# An antibody Fv against a helix-turn-helix regulator

Let's begin with the starting design, an antibody Fv that sits with its heavy chain against the helices of a small Escherichia coli helix-turn-helix transcriptional regulator and its light chain on the loop near that protein's C-terminus.

Here is the target: MNTNPNILTIREVAELTGISVGSIRRYIGKPDTNLFPMPFTERGKKLLWHRHEIEEWMNRPRGERLK

And here is the starting Fv: VH: QVQLQESGPGLVKPSETLSLTCTVSGGSIGDDLWSWVRQPPGKGLEWIGYILFIRITNYNPSLKSRLTISVDMSKSQFSLTLSSATAADTAVYYCARNMEVDELWTIAYWGQGTLVTVSS VL: DIVMTQSPLSLPVTPGEPASISCRSSQSLQYSPNINLLAWYLQKPGQSPQLLIYLGSNRASGVPDRFSGSGSGTDFTLKISRVEAEDVGVYYCMQTFQNHDTFGQGTRLEIK

The two are predicted to dock like this:
Amino acid sequence: MNTNPNILTIREVAELTGISVGSIRRYIGKPDTNLFPMPFTERGKKLLWHRHEIEEWMNRPRGERLK
Amino acid sequence: QVQLQESGPGLVKPSETLSLTCTVSGGSIGDDLWSWVRQPPGKGLEWIGYILFIRITNYNPSLKSRLTISVDMSKSQFSLTLSSATAADTAVYYCARNMEVDELWTIAYWGQGTLVTVSS
Amino acid sequence: DIVMTQSPLSLPVTPGEPASISCRSSQSLQYSPNINLLAWYLQKPGQSPQLLIYLGSNRASGVPDRFSGSGSGTDFTLKISRVEAEDVGVYYCMQTFQNHDTFGQGTRLEIK
């Protein structure tokens, strides 16, 4: 449950990327402006991400992270 | 406010490991991006690498195979090791703190630099 | 890798006159319409580098307003509207577009 390293909470995403929780919420709230990965969980439920999608996003050049 | 001080041996023998430590005072090391930059005598600046949030690293591709940057939170220090040193690694080494604007990081505060000479 | 090319490499200037330093990148550094991932640094003689301009055109805290950064994409300029004696040193541009940073080779500004 909480021990699956391939499923990340918003705080774990913030720790992995160096992006604040507030900024993550801003990115996912405006998905047409940026390439930040969307959580795979449905709206109204706990926000969870696949680790590999976050890592793929981190491997992009910093300058290629917006739409 | 935040002060950065490089320390380590000024002389390193060829083929040995170059090791430097940056001591941070007046701030918190765990929440920032910390960089190393070097400058061979009489030459320009060369970016070495950084560490973000104690574990996320990016390295200069030309140095990557020999390079490690790490953090010791208990001592408020971050460190550089560069294995298999050669004369080309002779330089003034700077540690630096980045500043953040909108998830974008820029080197902003620099230590005073320390000369490391690689020589027999 | 992005190559950063500065010109001129040496710039003698009379005090009180303007100066202009060019930095060109081998790839676009544009992040968004008004943000380019480029910084400018000054290294005064015997000192550590200091940040002048970040994100293309933003002046760092404590930097006099005679310094300005402009340009977009691949062509960038640092301007000093009226050079003072304390402005002597080597100026570097640096890209932060990739996940590793790259400096230009430097421009030495000297007083005639």
């Amino acid at each position: 449950m909480n021990t699956n390293p391939n499923i990340l909470t918003i705080r774990e995403v913030a720790e992995l990327t160096g992006i604040s929780v507030g900024s993550i919420r801003r990115y996912i709230g405006k998905p047409d402006t940026n390439l930040f990965p969307m959580p795979f969980t449905e709206r109204g439920k706990k926000l969870l991400w696949h680790r590999h999608e976050i890592e793929e996003w981190m491997n992009r050049p910093r300058g290629e992270r917006l739409k | 406010q935040v002060q950065l001080q490089e320390s380590g041996p000024g002389l390193v023998k060829p083929s040995e490991t170059l090791s430097l430590t940056c001591t941070v005072s007046g701030g918190s090391i765990g929440d920032d991006l910390w960089s190393w930059v070097r400058q061979p005598p009489g030459k320009g600046l060369e970016w070495i690498g950084y560490i973000l949030f104690i574990r996320i690293t990016n390295y200069n591709p030309s140095l990557k195979s020999r390079l490690t940057i790490s953090v010791d939170m208990s001592k408020s220090q971050f460190s550089l090791t560069l294995s298999s040193a050669t004369a080309a690694d002779t330089a003034v080494y700077y540690c630096a703190r980045n500043m953040e604007v909108d998830e974008l990081w820029t080197i902003a505060y620099w230590g005073q630099g320390t000369l490391v000479t690689v020589s027999s | 890798d992005i190559v950063m090319t500065q010109s001129p490499l040496s710039l003698p200037v009379t005090p009180g006159e303007p100066a202009s330093i060019s930095c060109r990148s081998s790839q676009s550094l544009q992040y968004s319409p008004n943000i380019n991932l480029l910084a400018w640094y000054l290294q005064k003689p015997g000192q550590s580098p200091q940040l002048l301009i970040y994100l293309g055109s933003n002046r760092a805290s404590g930097v006099p307003d005679r310094f300005s950064g402009s340009g977009s994409g691949t062509d960038f300029t640092l301007k000093i509207s009226r050079v003072e004696a304390e402005d002597v040193g080597v100026y570097y541009c640096m890209q932060t577009f990739q996940n590793h940073d790259t400096f230009g080779q430097g421009t030495r500004l000297e007083i005639k």

Residues are numbered sequentially along each chain, without an antibody numbering scheme. Every structure and effect we discuss comes from computation, so treat it as plausible but untested.

Heavy-chain Phe53 and Ile56, in CDR-H2, rest on target Gly18 and Thr17. Heavy-chain Glu103, in CDR-H3, hydrogen-bonds to target Ser23 and Tyr27 and forms a salt bridge with Arg26. The light-chain CDR-L3 gathers around target Arg62, while light-chain Tyr31 lies against target Gly63 and Leu66. This design is our first template, meaning the best design so far, from which each mutant is made.

## Light-chain Phe97→Tyr

Predicted binding strength for the Phe97→Tyr mutant seems lower than for the template. In CDR-L3, the phenylalanine lies against target Pro61, Gly63 and Glu64, and its backbone hydrogen-bonds to the backbone of Arg62 and Gly63. With tyrosine, the complex cannot be placed reliably. The only addition is a hydroxyl, so perhaps this spot lacks room or a partner for it. We keep phenylalanine.

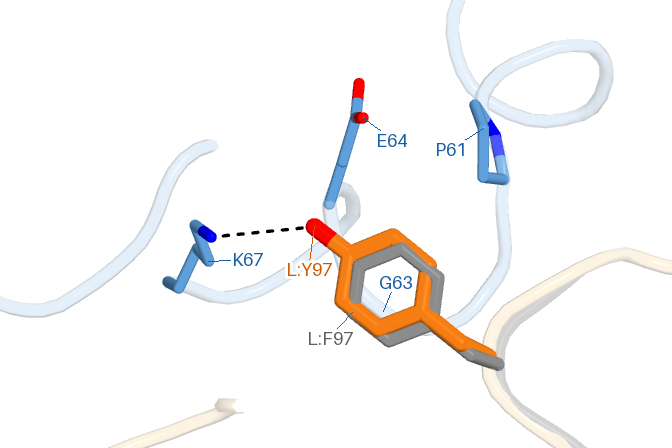
Light-chain Phe97→Tyr beside target Pro61, Gly63, Glu64 and Lys67, with the old side chain gray, the new one orange and the target's residues blue. In every panel, a dashed line is a polar contact in that particular model; the text follows the consensus of the predictions, so the two can differ.

## Light-chain Asp101→Pro

The Asp101→Pro mutant's affinity is estimated to be far lower than the template's. This CDR-L3 aspartate forms a salt bridge with target Arg62, and without it no dependable pose emerges. Proline removes the charge and also constrains the backbone, and either could explain the loss. Aspartate stays.

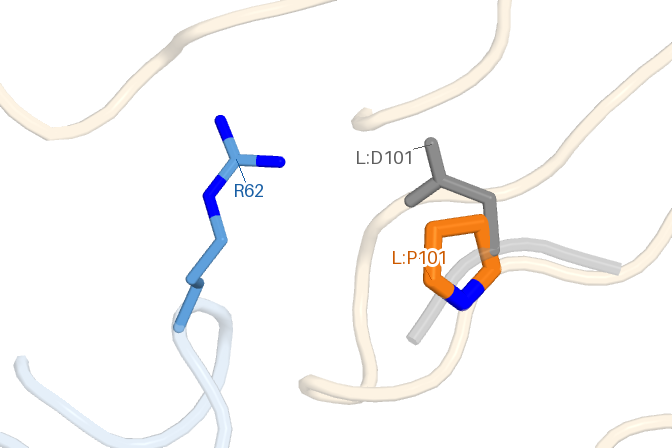
Light-chain Asp101→Pro with target Arg62.

## Light-chain Tyr31→Arg

Scoring of Tyr31→Arg against the target places it far below the template in predicted binding. The CDR-L1 tyrosine offers a flat ring to target Gly63 and Leu66, whereas the mutant's position is uncertain. A flexible, charged side chain is probably a poor substitute for that ring, especially beside an arginine-rich target loop. The template stands.

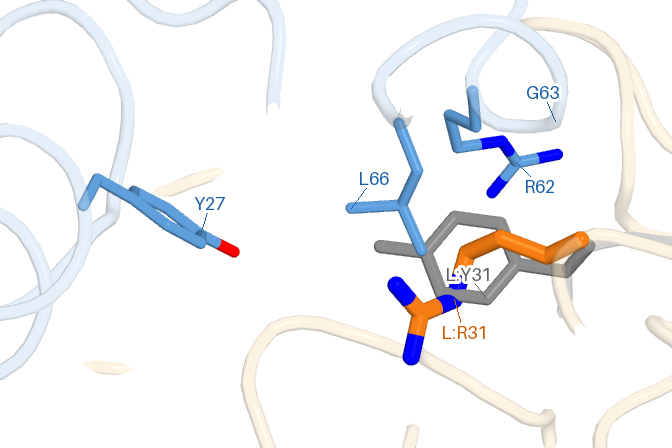
Light-chain Tyr31→Arg overlaid on the earlier pose, with target Tyr27, Arg62, Gly63 and Leu66.

## Heavy-chain Asp32→His / light-chain Tyr31→Glu

Modelled binding for Asp32→His/Tyr31→Glu seems far weaker than for the template. Heavy-chain Asp32, in CDR-H1, has no consistent target contact, while light-chain Tyr31 again gives up its ring, this time for a negative charge. The pair yields no trustworthy pose, and we cannot divide the blame between them. Neither swap is kept.

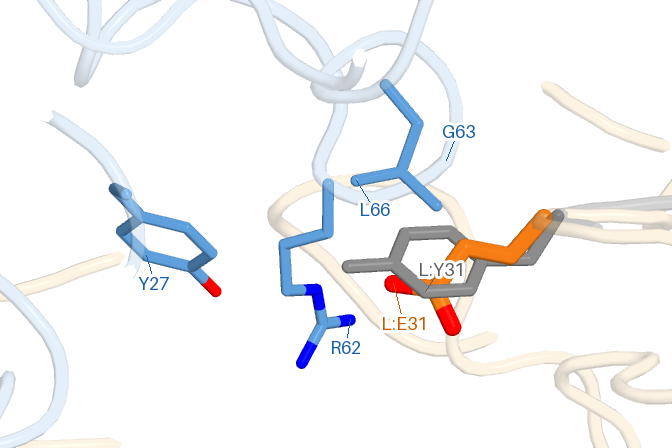
Light-chain Tyr31→Glu overlaid on the earlier pose, with target Tyr27, Arg62, Gly63 and Leu66.

## Heavy-chain Phe53→Leu

The Phe53→Leu mutant's affinity is estimated to be higher than the template's. Both side chains rest on target Gly18, so the contacts alone do not explain the gain. Glycine leaves the target backbone exposed, and a smaller hydrophobic residue may settle against it more easily. This mutant becomes the template.

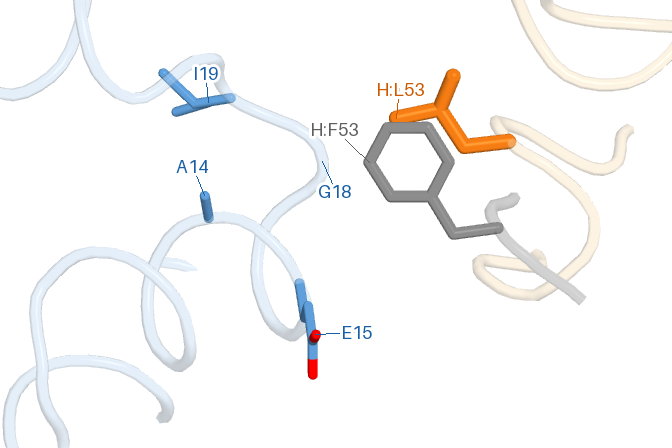
Heavy-chain Phe53→Leu with target Ala14, Glu15, Gly18 and Ile19.

## Heavy-chain Leu52→Thr

Scoring puts the predicted binding of Leu52→Thr below the template's. Neither residue touches the target consistently here, but look at the neighbours in CDR-H2. Heavy-chain Leu53 leaves target Gly18, and heavy-chain Arg55 loses the hydrogen bond it makes in the template to the backbone of target Glu15. The swap seems to disturb this loop without supplying a contact in return, so we set it aside.

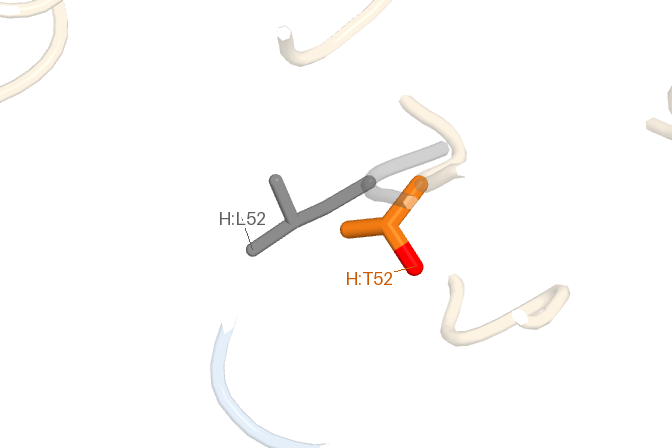
Heavy-chain Leu52→Thr, with the old binder overlaid on the new pose and no target residue near enough to draw.

## Heavy-chain Asp102→Ser/Glu103→Ile

Computed binding strength for Asp102→Ser/Glu103→Ile seems lower than for the template. Heavy-chain Asp102 has no regular partner, and serine only grazes target Tyr27. At 103, isoleucine trades the polar bonds to target Ser23, Arg26 and Tyr27 for packing against Ile19, Tyr27 and Trp57. Heavy-chain Ile56 also reaches target Met58. The new packing may not repay the lost bonds in this setting, though the serine could contribute too. The template is unchanged.

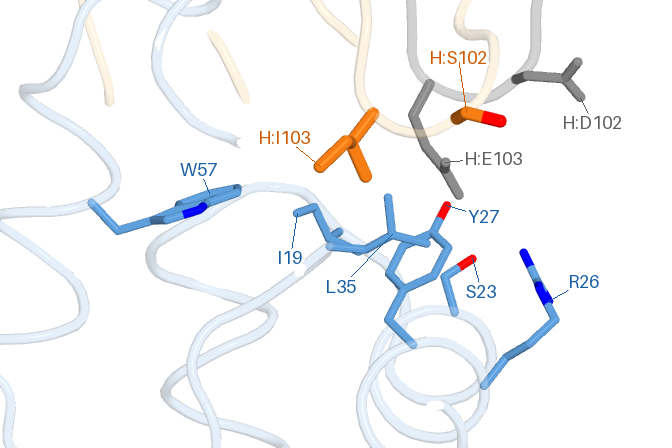
Heavy-chain Asp102→Ser/Glu103→Ile with target Ile19, Ser23, Arg26, Tyr27, Leu35 and Trp57.

## Heavy-chain Asp32→Tyr

The Asp32→Tyr mutant's affinity is estimated to be far below the template's. The aspartate has no lasting hold on the target and the mutant has no reliable pose, so contacts tell us little. Both ring-bearing replacements here accompany large losses, which suggests that CDR-H1 may need a small or acidic residue at this spot. We retain aspartate.

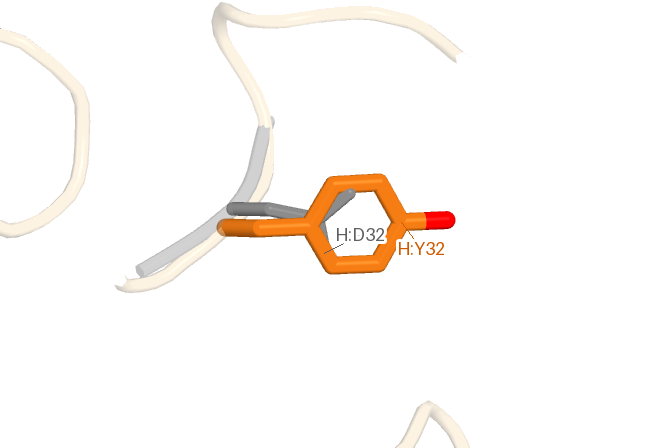
Heavy-chain Asp32→Tyr overlaid on the earlier pose, with no target residue near enough to draw.

## Heavy-chain Glu103→Val

Scoring of Glu103→Val places it below the template in expected binding. Valine lies against target Ile19, Tyr27 and Trp57 and makes a backbone hydrogen bond to Tyr27, but the links to Ser23 and Arg26 go. Elsewhere, heavy-chain Leu53, Ile56 and Glu100 gain contacts with target Glu15, Met58 and Tyr27, respectively. Meanwhile, light-chain Phe97 leaves target Pro61, and light-chain Asn99 loses its bond to the Met58 backbone. On this template, the heavy chain's gains may come at the light chain's expense. Glutamate stays.

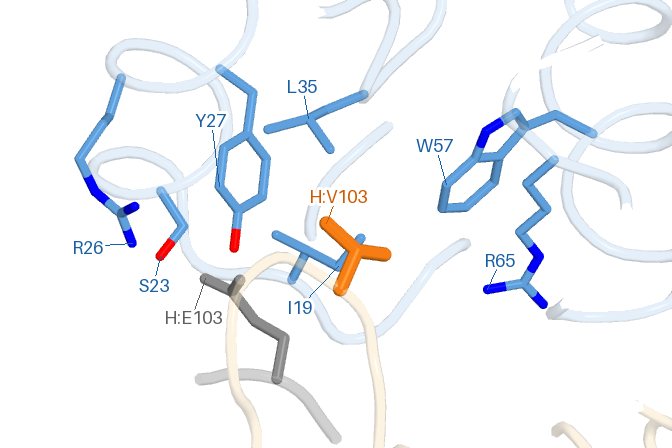
Heavy-chain Glu103→Val with target Ile19, Ser23, Arg26, Tyr27, Leu35, Trp57 and Arg65.

## Heavy-chain Asp102→Ser / light-chain Thr96→Ser

Predicted binding for Asp102→Ser/Thr96→Ser seems far weaker than for the template. Light-chain Thr96 hydrogen-bonds to target Arg62 through its backbone, which serine could in principle also do, yet this mutant's placement is uncertain. Threonine's branch may help shape CDR-L3. But heavy-chain Asp102→Ser, despite replacing no firm contact, now appears in two losing mutants, so the cause remains open. We keep neither swap.

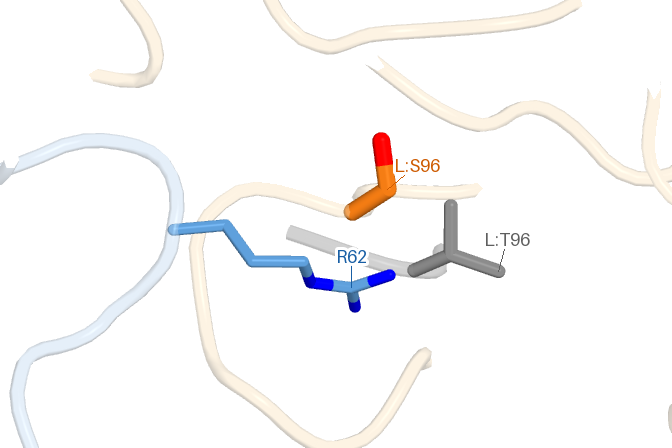
Light-chain Thr96→Ser with target Arg62.

## Heavy-chain Leu52→Thr/Ile54→Gly

The Leu52→Thr/Ile54→Gly mutant's affinity is estimated to be higher than the template's. Neither original residue holds the target consistently, but now the pose shifts. Heavy-chain Thr52 hydrogen-bonds to the backbone of target Glu15 and Leu16 and nestles against Leu16, while heavy-chain Gly54 bonds backbone to backbone with Glu15. Heavy-chain Asp31 gains a salt bridge to target Arg11 and touches Ala14 and Gly18. In exchange, heavy-chain Leu53, Arg55 and Ile56 give up their contacts with target Gly18, Glu15 and Thr17, respectively.

Remember that the threonine alone lowers predicted binding. Removing the branched isoleucine may let the loop approach the end of the target helix, where a small hydroxyl-bearing residue can reach the backbone. We have not seen the glycine alone, and both swaps go into the new template.

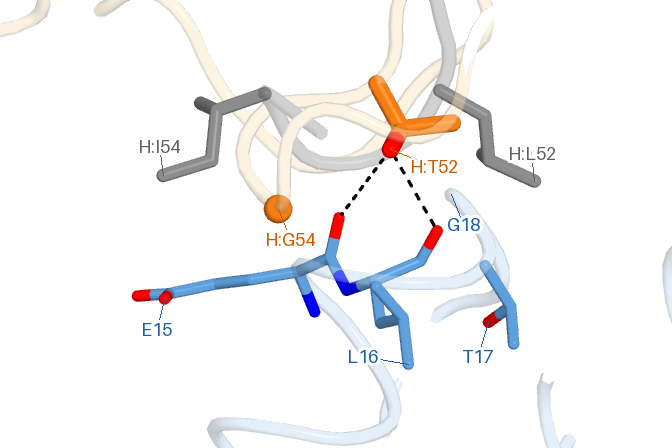
Heavy-chain Leu52→Thr/Ile54→Gly, with the old binder overlaid on the new pose, beside target Glu15, Leu16, Thr17 and Gly18.

## Heavy-chain Leu33→Phe / light-chain Asp101→Gly

Scoring of Leu33→Phe/Asp101→Gly places it far below the template in predicted binding. Heavy-chain Leu33 only brushes target Thr17 and Arg62, and glycine removes the light-chain salt bridge to Arg62. No convincing pose remains. A second loss on replacing Asp101 points toward that bridge, although the bulkier phenylalanine could also crowd the site. Both swaps are dropped.

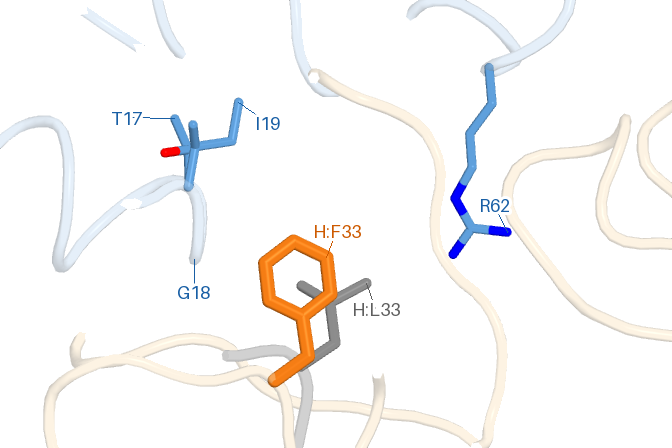
Heavy-chain Leu33→Phe overlaid on the earlier pose, with target Thr17, Gly18, Ile19 and Arg62.

## Light-chain Tyr31→Asp

Modelled binding strength for Tyr31→Asp seems lower than for the template. The packing on target Gly63 and Leu66 disappears, and the Fv takes a different pose in which the aspartate pairs with target Arg43. Notice that a new salt bridge need not mean a better design. All the charged replacements here are consistent with the ring helping to hold the Fv in place, and we keep tyrosine.

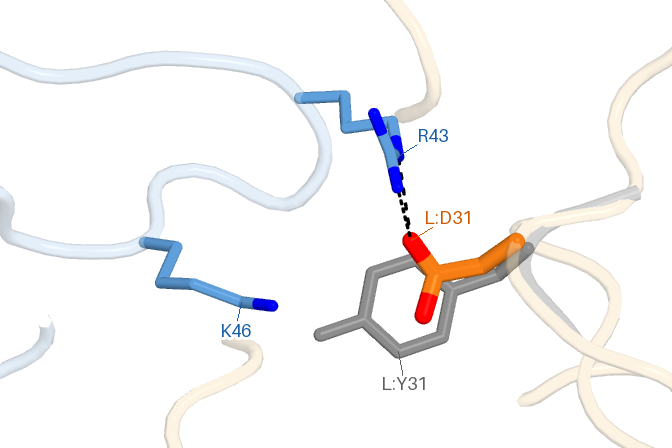
Light-chain Tyr31→Asp, with the old binder overlaid on the new pose, beside target Arg43 and Lys46.

## Heavy-chain Glu103→Ile

The Glu103→Ile mutant's affinity is estimated to be higher than the template's. Since the CDR-H2 swaps shifted the pose, the glutamate has had no salt bridge to target Arg26. Instead it lies against target Tyr27 and Trp57, with a backbone hydrogen bond to Tyr27. Isoleucine loses that bond, keeps the packing and adds target Leu35, while heavy-chain Trp105 comes off target Trp57.

Why the contrast with the earlier isoleucine and valine mutants? Those sacrifice a salt bridge and side-chain hydrogen bonds, whereas this one probably relieves an unpaired charge in hydrophobic surroundings. It also retains heavy-chain Asp102. We take it as the template.

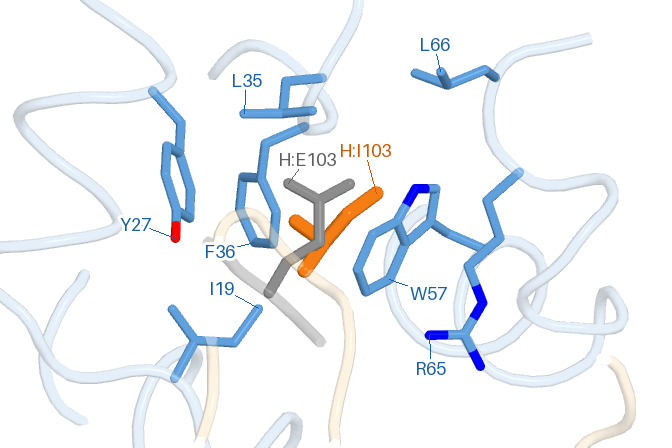
Heavy-chain Glu103→Ile with target Ile19, Tyr27, Leu35, Phe36, Trp57, Arg65 and Leu66.

## Heavy-chain Gly54→Leu / light-chain Gln98→Met

Scoring of Gly54→Leu/Gln98→Met places it about level with the template in predicted binding. Heavy-chain Leu54 preserves the backbone bond to target Glu15 and adds packing on Glu12, Glu15 and Leu16. Light-chain Met98 preserves its backbone bond to target Arg62 and touches Pro61. Both positions may work mainly through their backbones, though opposing effects could cancel. Glycine, then, does not appear essential at 54. With no clear gain, the template stays.

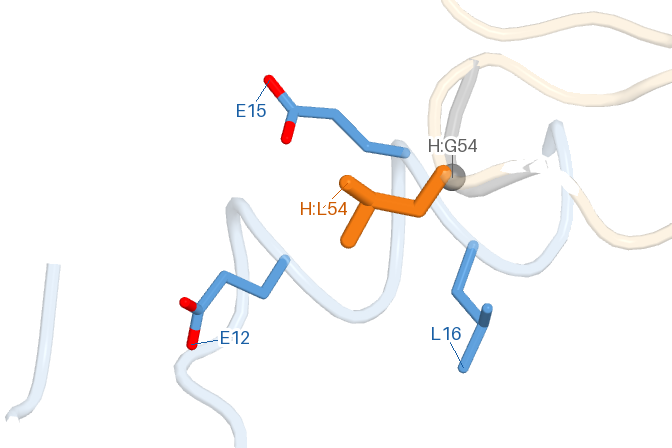
Heavy-chain Gly54→Leu with target Glu12, Glu15 and Leu16.

## What this target wants from a binder

The best design overall carries heavy-chain Leu52→Thr/Phe53→Leu/Ile54→Gly/Glu103→Ile and an unchanged light chain. Its predicted binding is far better than at the start, and its interface is modelled with confidence.

Here is its sequence: VH: QVQLQESGPGLVKPSETLSLTCTVSGGSIGDDLWSWVRQPPGKGLEWIGYITLGRITNYNPSLKSRLTISVDMSKSQFSLTLSSATAADTAVYYCARNMEVDILWTIAYWGQGTLVTVSS VL: DIVMTQSPLSLPVTPGEPASISCRSSQSLQYSPNINLLAWYLQKPGQSPQLLIYLGSNRASGVPDRFSGSGSGTDFTLKISRVEAEDVGVYYCMQTFQNHDTFGQGTRLEIK

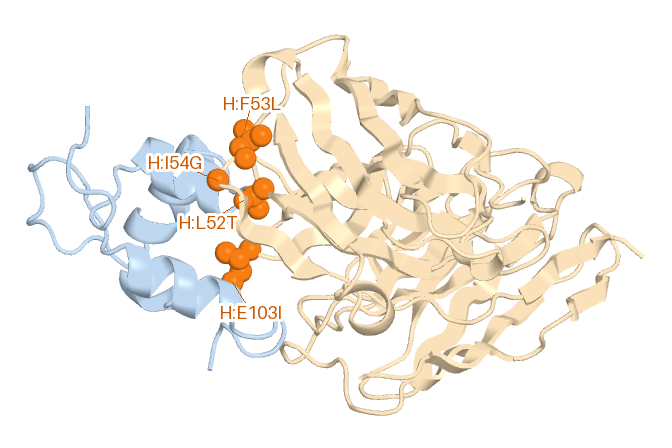
The whole final complex, with the target pale blue, the binder pale orange and the side chains that differ from the start as orange spheres.

So what do the predictions favor? First, a firm hold on the target loop around Arg62. Light-chain Asp101 supplies the negative charge, the backbone of light-chain residues 96 to 98 supplies hydrogen bonds, and light-chain Asn99 bonds to the target backbone nearby. Aromatic rings suit light-chain 31 and 97, with phenylalanine preferred at 97.

Second, they favor a CDR-H2 that meets the backbone of target Glu15 and Leu16. That means heavy-chain Thr52 and Leu53, together with glycine or perhaps leucine at 54. In this pose, acidic heavy-chain Asp31 pairs with target Arg11, and hydrophobic heavy-chain Ile56 covers target Leu16 and Met58.

Third, once that pose is established, they favor isoleucine at heavy-chain 103, against target Tyr27, Leu35 and Trp57.

The predictions argue against charge at light-chain 31, losing light-chain Asp101 and placing a ring at heavy-chain 32. More tentatively, they favor keeping heavy-chain Asp102 and light-chain Thr96. Above all, avoid judging a swap apart from its surroundings, because heavy-chain Thr52 and Ile103 each appear in both a predicted loss and a predicted gain.